Student: How does this antibody Fv sit on its target, BolA protein from Pseudomonadota?

Target: MNKHLDTKNKIEQILLTWGATKVTVTDNSHLHVGHEGAKSGGGHFAVWVQSPEFNGLSRIKSHRLVYQQLNQLFTSGAIHALEVDATS

Starting design: VH: QVQLVQSGAEVKKPGASVKVSCKASGYTFTNYLVNWMRQAPGQGLEWMGWILPDDSEITYADKFQGRVTFTLDTSISTAYMELSRLRSDDTAVYYCARAHFWIFSPENIKWGQGTLVTVSS VL: DVVMTQSPLSLPVTLGQPASISCRSSQSLVEGNGLTFLHWYLQKPGQSPQLLIYLVKLLGWGVPDRFSGSGSGTDFTLKISRVEAEDVGVYYCMQDLDGRYTFGQGTKLEIK

In silico complex, binder last:
């Protein structure tokens, strides 16, 4: 079973449930094989997310808002690294 | 591999300015913050601010506001820190460091080798 | 800016014994929905600082599990269950609430 596929689906589900209007998640873990993060089993993901929640926020605050929704996946180690593109 | 290569050591007189360069390689330059820190001899770390190369969003630490300027040349993946009106207590090793917005991944935190700036009268 | 205060500033420790470092912030480091933006760095002699712990308690990559972090709000602790010779250096807590970073003064850990 591909554990990173499960994580990818959870990212999508969490962000859509939170209120994103569009979410695209890319699993980039294969680009980092042999990286220390791969030893822990956590994945590298890129997420493009569209949400009106980003209106009026700086890029840093918008990215933090995305991280906040995914808190449990970071703390569990399912996500090792996350690149974010957040648009309103 | 990710590398941050800084310009060489500088000796300056009080009242002058210094400009330290930080050339990045091995990653997409516009996706990561460039932080600037310094460490005076025998002292702790001091954050000076960061710049986000993608849209040149900048934050300066309050202590350095008005004296420090961050700039970029994205065509050569290089960040610059200029500190003006130098004083003897600005003598320090100056570091650039790559970090993601969030500092949530150890692999996103890479430091340059440091640049010694000596300010002597 | 948020002021970070560490104690002790100098920490002589016998090899194999535990060590504990305290860090206090001048304001809560909790963002409204639960994340706490407190991190720990180690600067070994002659090296650049390296991340030990992020978000209070998550170990950085390759960091042995004899290191642990704890705390909440404004009070945080780094613990080493058994100090080894390679742990010598200066430990910094650092906050990045609102994208603005501040470091504690540093705690110099030495083997006595």

Tutor: All structures and binding effects here are predicted, not measured. Binder residues are marked HC (heavy chain) or LC (light chain) and numbered sequentially along each chain.

The Fv mainly covers a helical face. In CDR-H3, HC Phe101, Trp102 and Phe104 lie along target Arg59, Ile60, His63, Arg64 and Tyr67. HC Asp54 forms a salt bridge with target Arg59, while LC Glu31 and Asp96 pair with target Arg64.

Student: Predict the outcome of LC Glu31Pro on complex formation.

Tutor: It is predicted to be unaffected. This CDR-L1 position loses its salt bridge to target Arg64 and hydrogen bond to Gln68. New hydrogen bonds elsewhere, to target Arg64, Asn71 and His80, may compensate. The start remains the running best, since only improvements are carried forward.

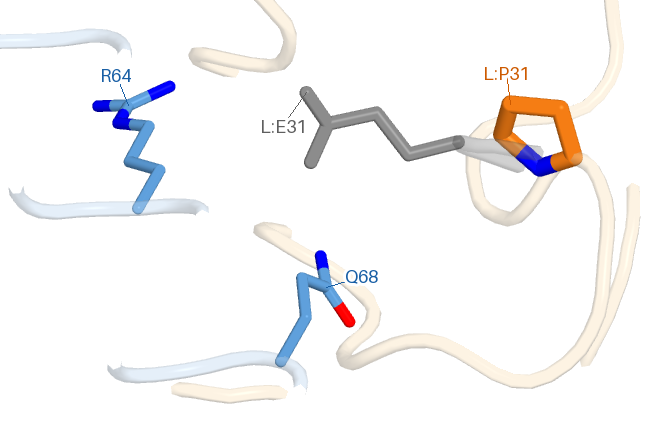
LC Glu31Pro beside target Arg64 and Gln68, with the old side chain gray, the new one orange and target residues blue. Only one of the repeated predictions is pictured each time, with dashes for its possible hydrogen bonds; some don't hold up in repeat predictions, and the text doesn't count them.

Student: What is the impact of HC Asn31Tyr with LC Phe37Ala on binding strength?

Tutor: Predicted strength decreases. HC Asn31 has no stable contact, whereas LC Phe37 rests against target Arg64. Losing that ring may matter, but the variant cannot be placed reliably, and neither mutation is isolated.

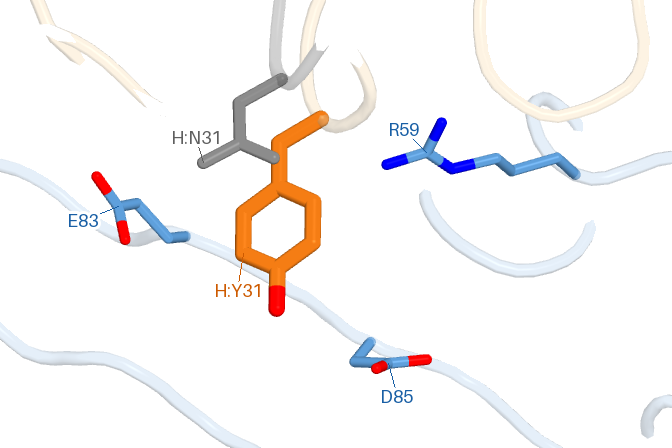
HC Asn31Tyr with target Arg59, Glu83 and Asp85.

Student: Does HC Trp102Lys raise binding?

Tutor: It doesn't; predicted binding is flat. Tryptophan lies against target His63, Arg64 and Tyr67. Lysine keeps the His63 contact and makes a backbone hydrogen bond with Tyr67, so the large ring seems dispensable.

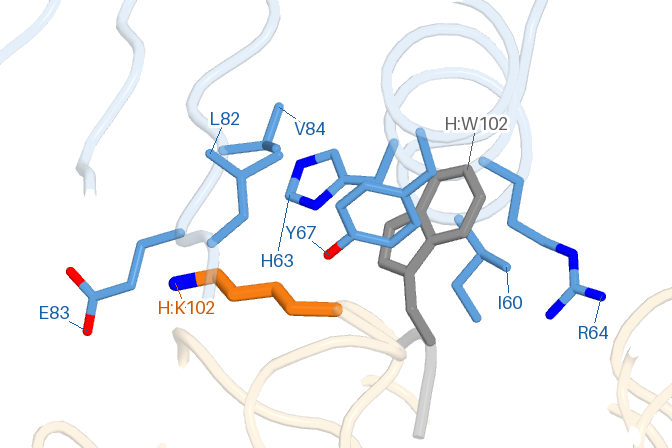
HC Trp102Lys with target His63, Arg64 and Tyr67.

Student: Would HC Trp102Ser with LC Phe37Gln disrupt binding?

Tutor: No, modelled binding looks undisturbed. Serine covers less surface but hydrogen-bonds to target His63, while glutamine only grazes Arg64. New packing of HC Asp55 against target Arg59 may offset the losses.

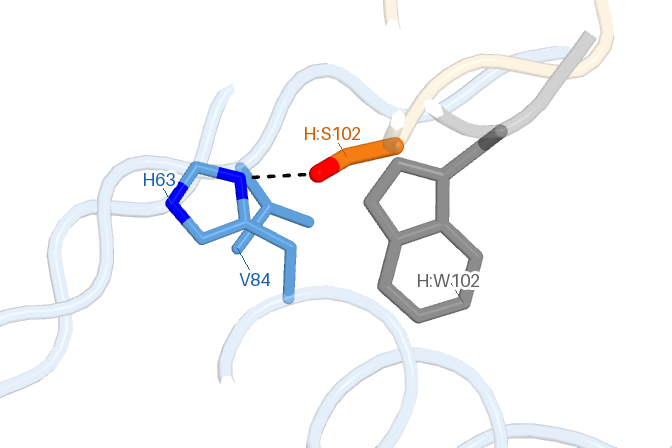
HC Trp102Ser with target His63 and Val84, the old binder overlaid on the new pose.

Student: Does HC Asn31Ser with LC Trp61Tyr impair binding?

Tutor: No, predicted binding is left intact. HC position 31 still has no lasting contact. In CDR-L2, the smaller ring keeps target His35 and lets go of Gly37.

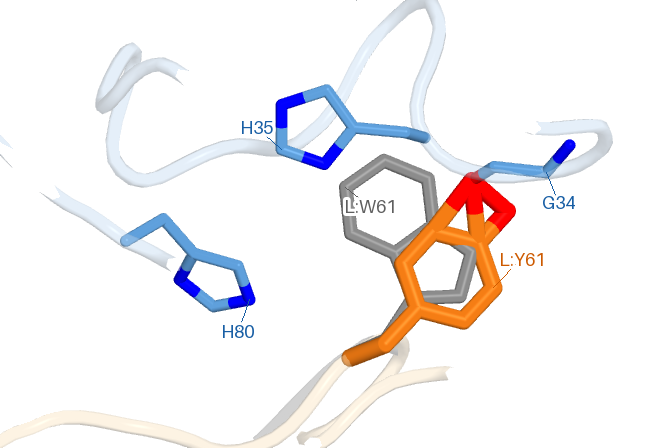
LC Trp61Tyr with target Gly34 and His35, the old binder overlaid on the new pose.

Student: Is the LC Glu31His variant predicted to be the better binder?

Tutor: No, predicted worse. Histidine cannot replace glutamate's salt bridge to target Arg64, but proline also loses it and is tolerated. With no dependable pose for this variant, the difference is unexplained.

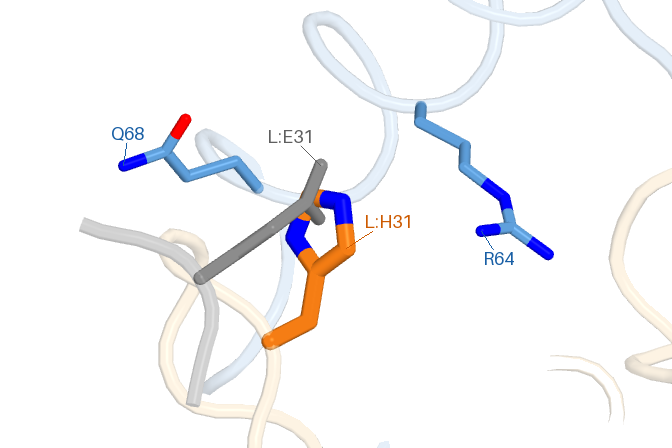
LC Glu31His with target Arg64 and Gln68.

Student: How do HC Phe101Ile and Trp102Lys together affect complex formation?

Tutor: They are predicted to leave it unaffected. Isoleucine keeps target Arg59 but loses Ile60. Lysine reaches the target's strand, pairing backbones with Val84 and forming a salt bridge with Asp85. Gains and losses may cancel.

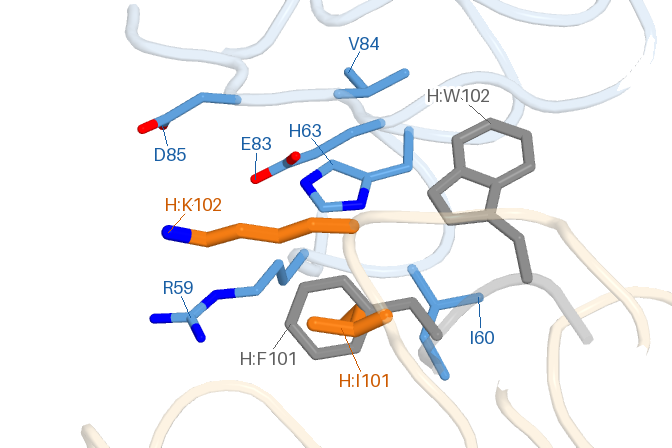
HC Phe101Ile and Trp102Lys with target Arg59, Val84 and Asp85, the old binder overlaid on the new pose.

Student: Identify the impact of HC Asp55Glu with LC Trp61Tyr.

Tutor: Computed binding strength is unaffected. HC position 55 loses a marginal contact with target Arg59, and the tyrosine merely brushes His35 and Glu36, suggesting that neither original contact is essential.

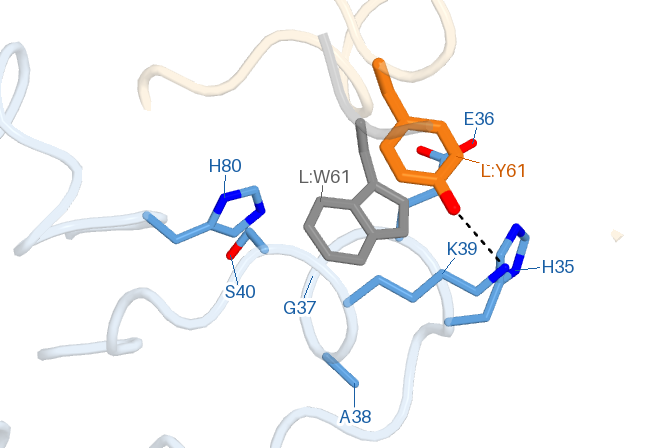
LC Trp61Tyr with target His35, Glu36 and Gly37.

Student: Say whether HC Leu52Phe with HC Glu107Asp raises binding.

Tutor: It doesn't; predicted binding stays level. Phenylalanine meets target Arg59 as leucine does. The shorter aspartate loses glutamate's hydrogen bond to target His35, apparently at little cost.

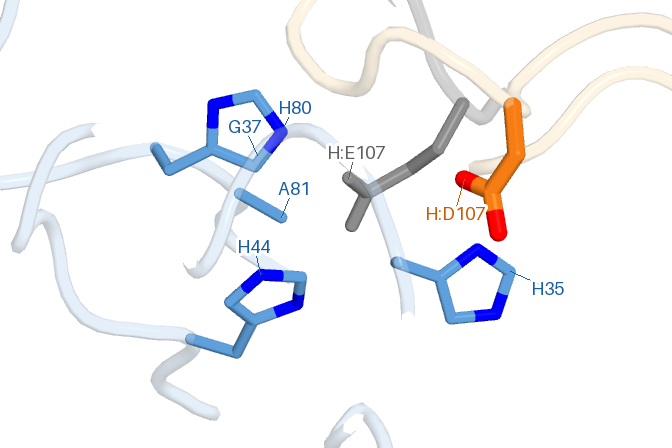
HC Glu107Asp with target His35 and His80.

Student: Would HC Ser105Lys disrupt binding?

Tutor: No, it looks undisturbed in the prediction. Serine skims target Ala81 and the longer lysine settles against it, without evident benefit.

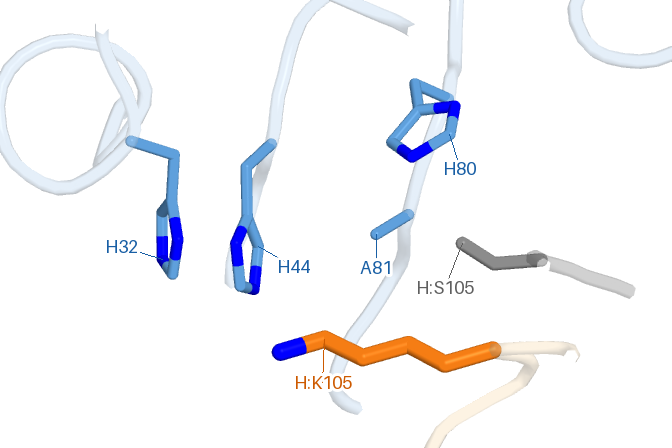
HC Ser105Lys with target His80 and Ala81.

Student: Does LC Phe37Ile impair binding?

Tutor: No, it is expected to stay intact. Isoleucine hardly reaches target Arg64, where the ring packs. Elsewhere, HC Glu57 gains a hydrogen bond to target Ser58 and HC Pro106 meets target His80, perhaps compensating.

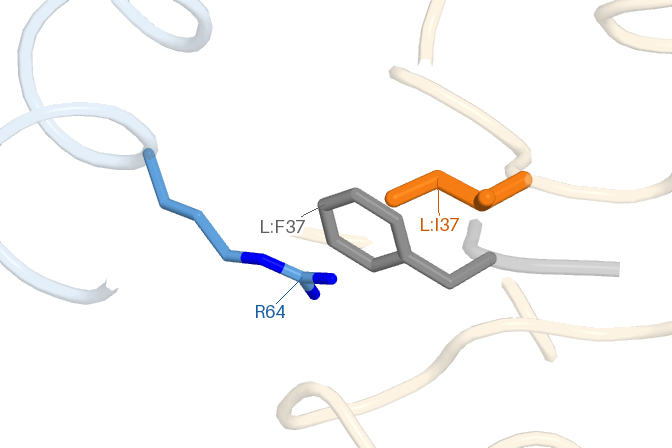
LC Phe37Ile with target Arg64.

Student: Is the variant with HC Trp102Asn and Phe104Arg the better binder?

Tutor: No, predicted worse, and its placement is uncertain. Both original rings touch target Tyr67. Other variants tolerate polar residues at HC position 102, so suspicion falls on the arginine or on losing both rings together.

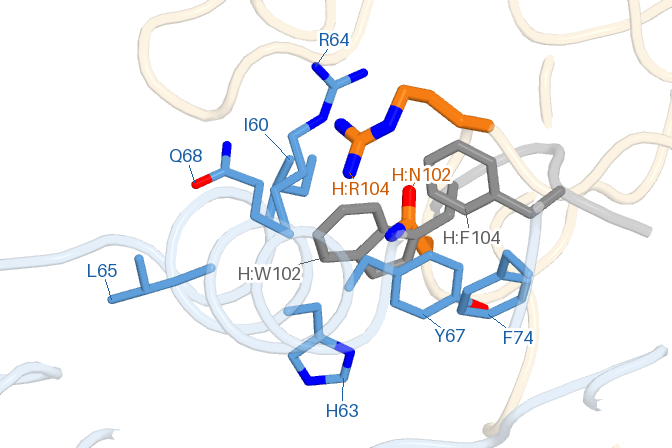
HC Trp102Asn and Phe104Arg with target His63 and Tyr67, the variant overlaid on the earlier pose.

Student: Predict the outcome of LC Phe37Tyr with LC Trp61Lys.

Tutor: Complex formation is predicted to be unchanged. Tyrosine preserves the ring against target Arg64, and lysine still lies against His35, so LC position 61 apparently need not be aromatic.

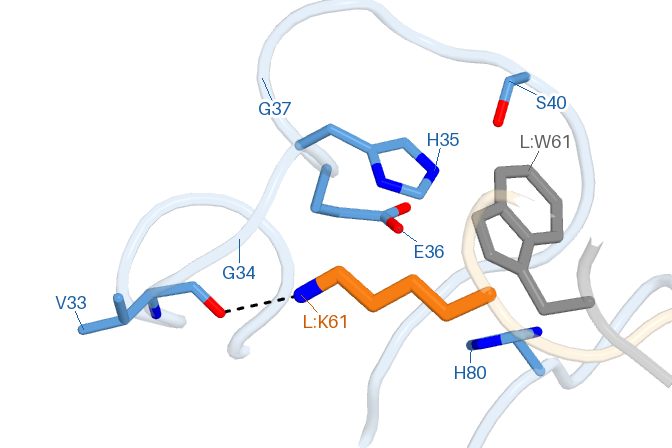
LC Trp61Lys with target His35 and Gly37.

Student: What do HC Trp102Phe, LC Leu35Met and LC Phe37Trp together do to binding strength?

Tutor: Predicted strength increases, making this the running best. Phenylalanine keeps target His63 and Tyr67 and reaches Val84. Flexible methionine adds target Phe74 to leucine's contacts with Tyr67 and Asn71, and tryptophan offers Arg64 a broad face. LC Asn33 gains hydrogen bonds to target Gln68 and Asn71, though LC Asp96 loses its salt bridge. Better nonpolar fit is plausible, but no single mutation can take the credit.

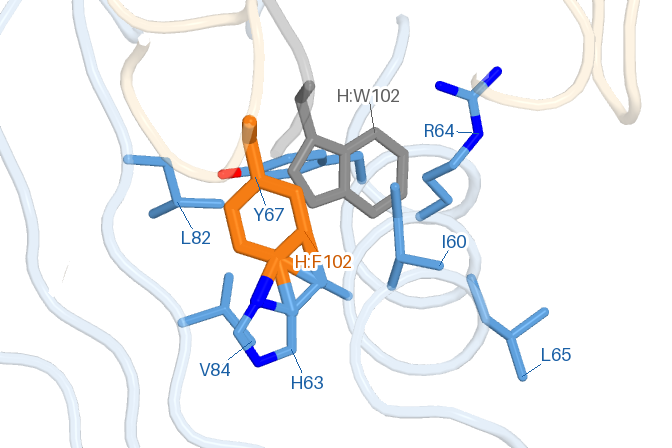
HC Trp102Phe with target His63, Tyr67 and Val84.

Student: Does adding LC Leu97Glu raise binding?

Tutor: It does in the prediction, and it joins the running best. Leucine makes a backbone hydrogen bond with target Arg64, while glutamate has no persistent contact, so the benefit looks indirect. Neighbouring LC Asp96 regains its salt bridge to Arg64 and LC Asn33 packs against target Gln68, although HC Glu107 loses a hydrogen bond to target His32. Extra negative charge may suit this basic helix.

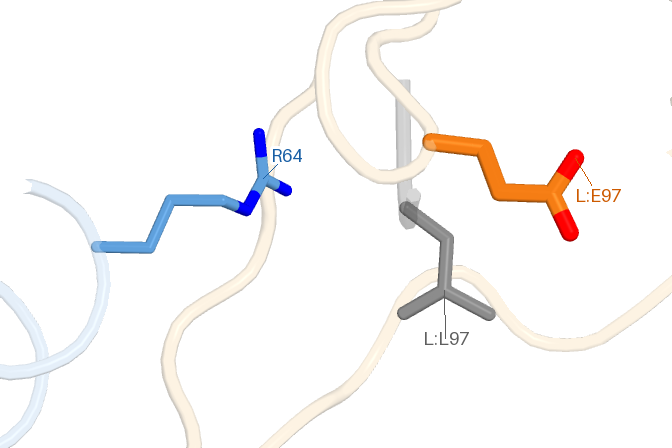
LC Leu97Glu with target Arg64.

Student: Would HC Phe102Lys with HC Phe104Leu disrupt binding?

Tutor: No, the pair is predicted to enhance it, and both enter the running best. Lysine keeps target His63 and pairs backbones with Val84, despite sitting near positively charged Arg59. Leucine keeps target Tyr67, adds Phe74 and pairs backbones with Leu82. Fastening CDR-H3 to the strand may outweigh the lost rings. Lysine alone is neutral in the starting design, so the gain probably depends on leucine or the surrounding mutations.

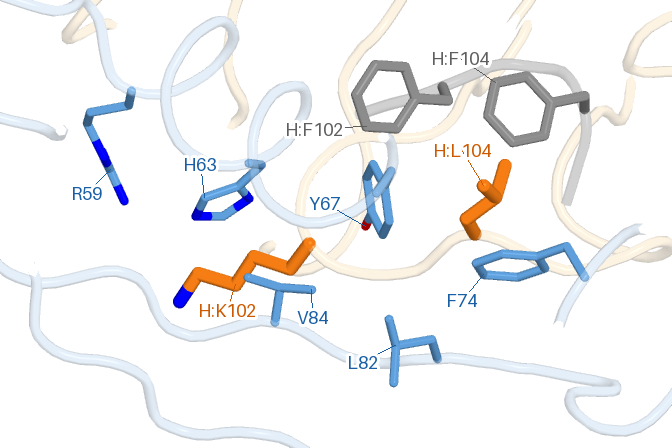
HC Phe102Lys and Phe104Leu with target Tyr67, Phe74, Leu82 and Val84, the old binder overlaid on the new pose.

Student: Do HC Ile103Trp, HC Ser105Tyr and LC Trp37Glu impair binding?

Tutor: Yes, predicted binding is severely impaired. The original residues touch target Glu83, Ala81, and Arg64 with Tyr67, respectively. Bulky rings might crowd the strand while glutamate removes aromatic packing, but no trustworthy pose confirms either idea.

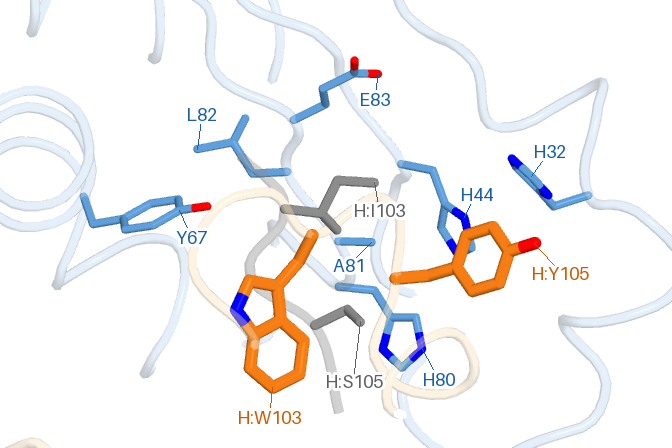
HC Ile103Trp and Ser105Tyr with target Ala81, Leu82 and Glu83.

Student: Which design is best overall?

Tutor: The one carrying HC Trp102Lys and Phe104Leu with LC Leu35Met, Phe37Trp and Leu97Glu. It is predicted to bind far better than the start, with moderate confidence in its interface.

Final design: VH: QVQLVQSGAEVKKPGASVKVSCKASGYTFTNYLVNWMRQAPGQGLEWMGWILPDDSEITYADKFQGRVTFTLDTSISTAYMELSRLRSDDTAVYYCARAHFKILSPENIKWGQGTLVTVSS VL: DVVMTQSPLSLPVTLGQPASISCRSSQSLVEGNGMTWLHWYLQKPGQSPQLLIYLVKLLGWGVPDRFSGSGSGTDFTLKISRVEAEDVGVYYCMQDEDGRYTFGQGTKLEIK

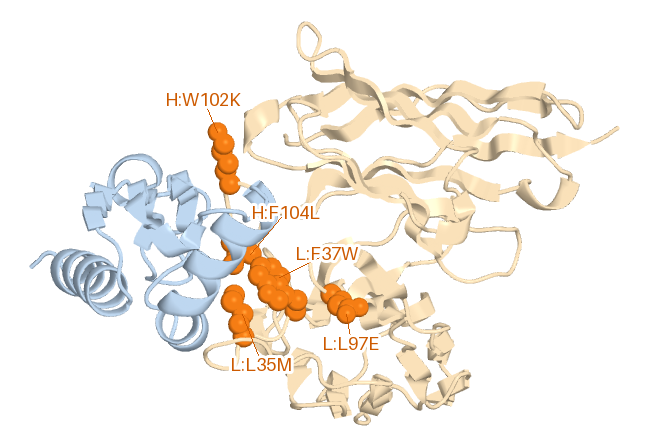
The final complex, with the target pale blue, the binder pale orange and side chains differing from the start as orange spheres.

Student: What does this target want from a binder?

Tutor: The predictions favor acidic partners for its arginines: HC Asp54 for target Arg59, and LC Glu31 and Asp96 for target Arg64, with LC Glu97 alongside. They favor nonpolar packing around target Tyr67, from HC Leu104, LC Met35 and LC Trp37. They also favor a CDR-H3 whose positions 102 and 104 pair backbones with target Val84 and Leu82. HC position 102 and LC position 61 accept varied side chains.

They argue against histidine at LC position 31, and against combinations that make HC positions 102 and 104 both polar, pair LC Ala37 with HC Tyr31, or put bulky rings at HC positions 103 and 105 together with LC Glu37.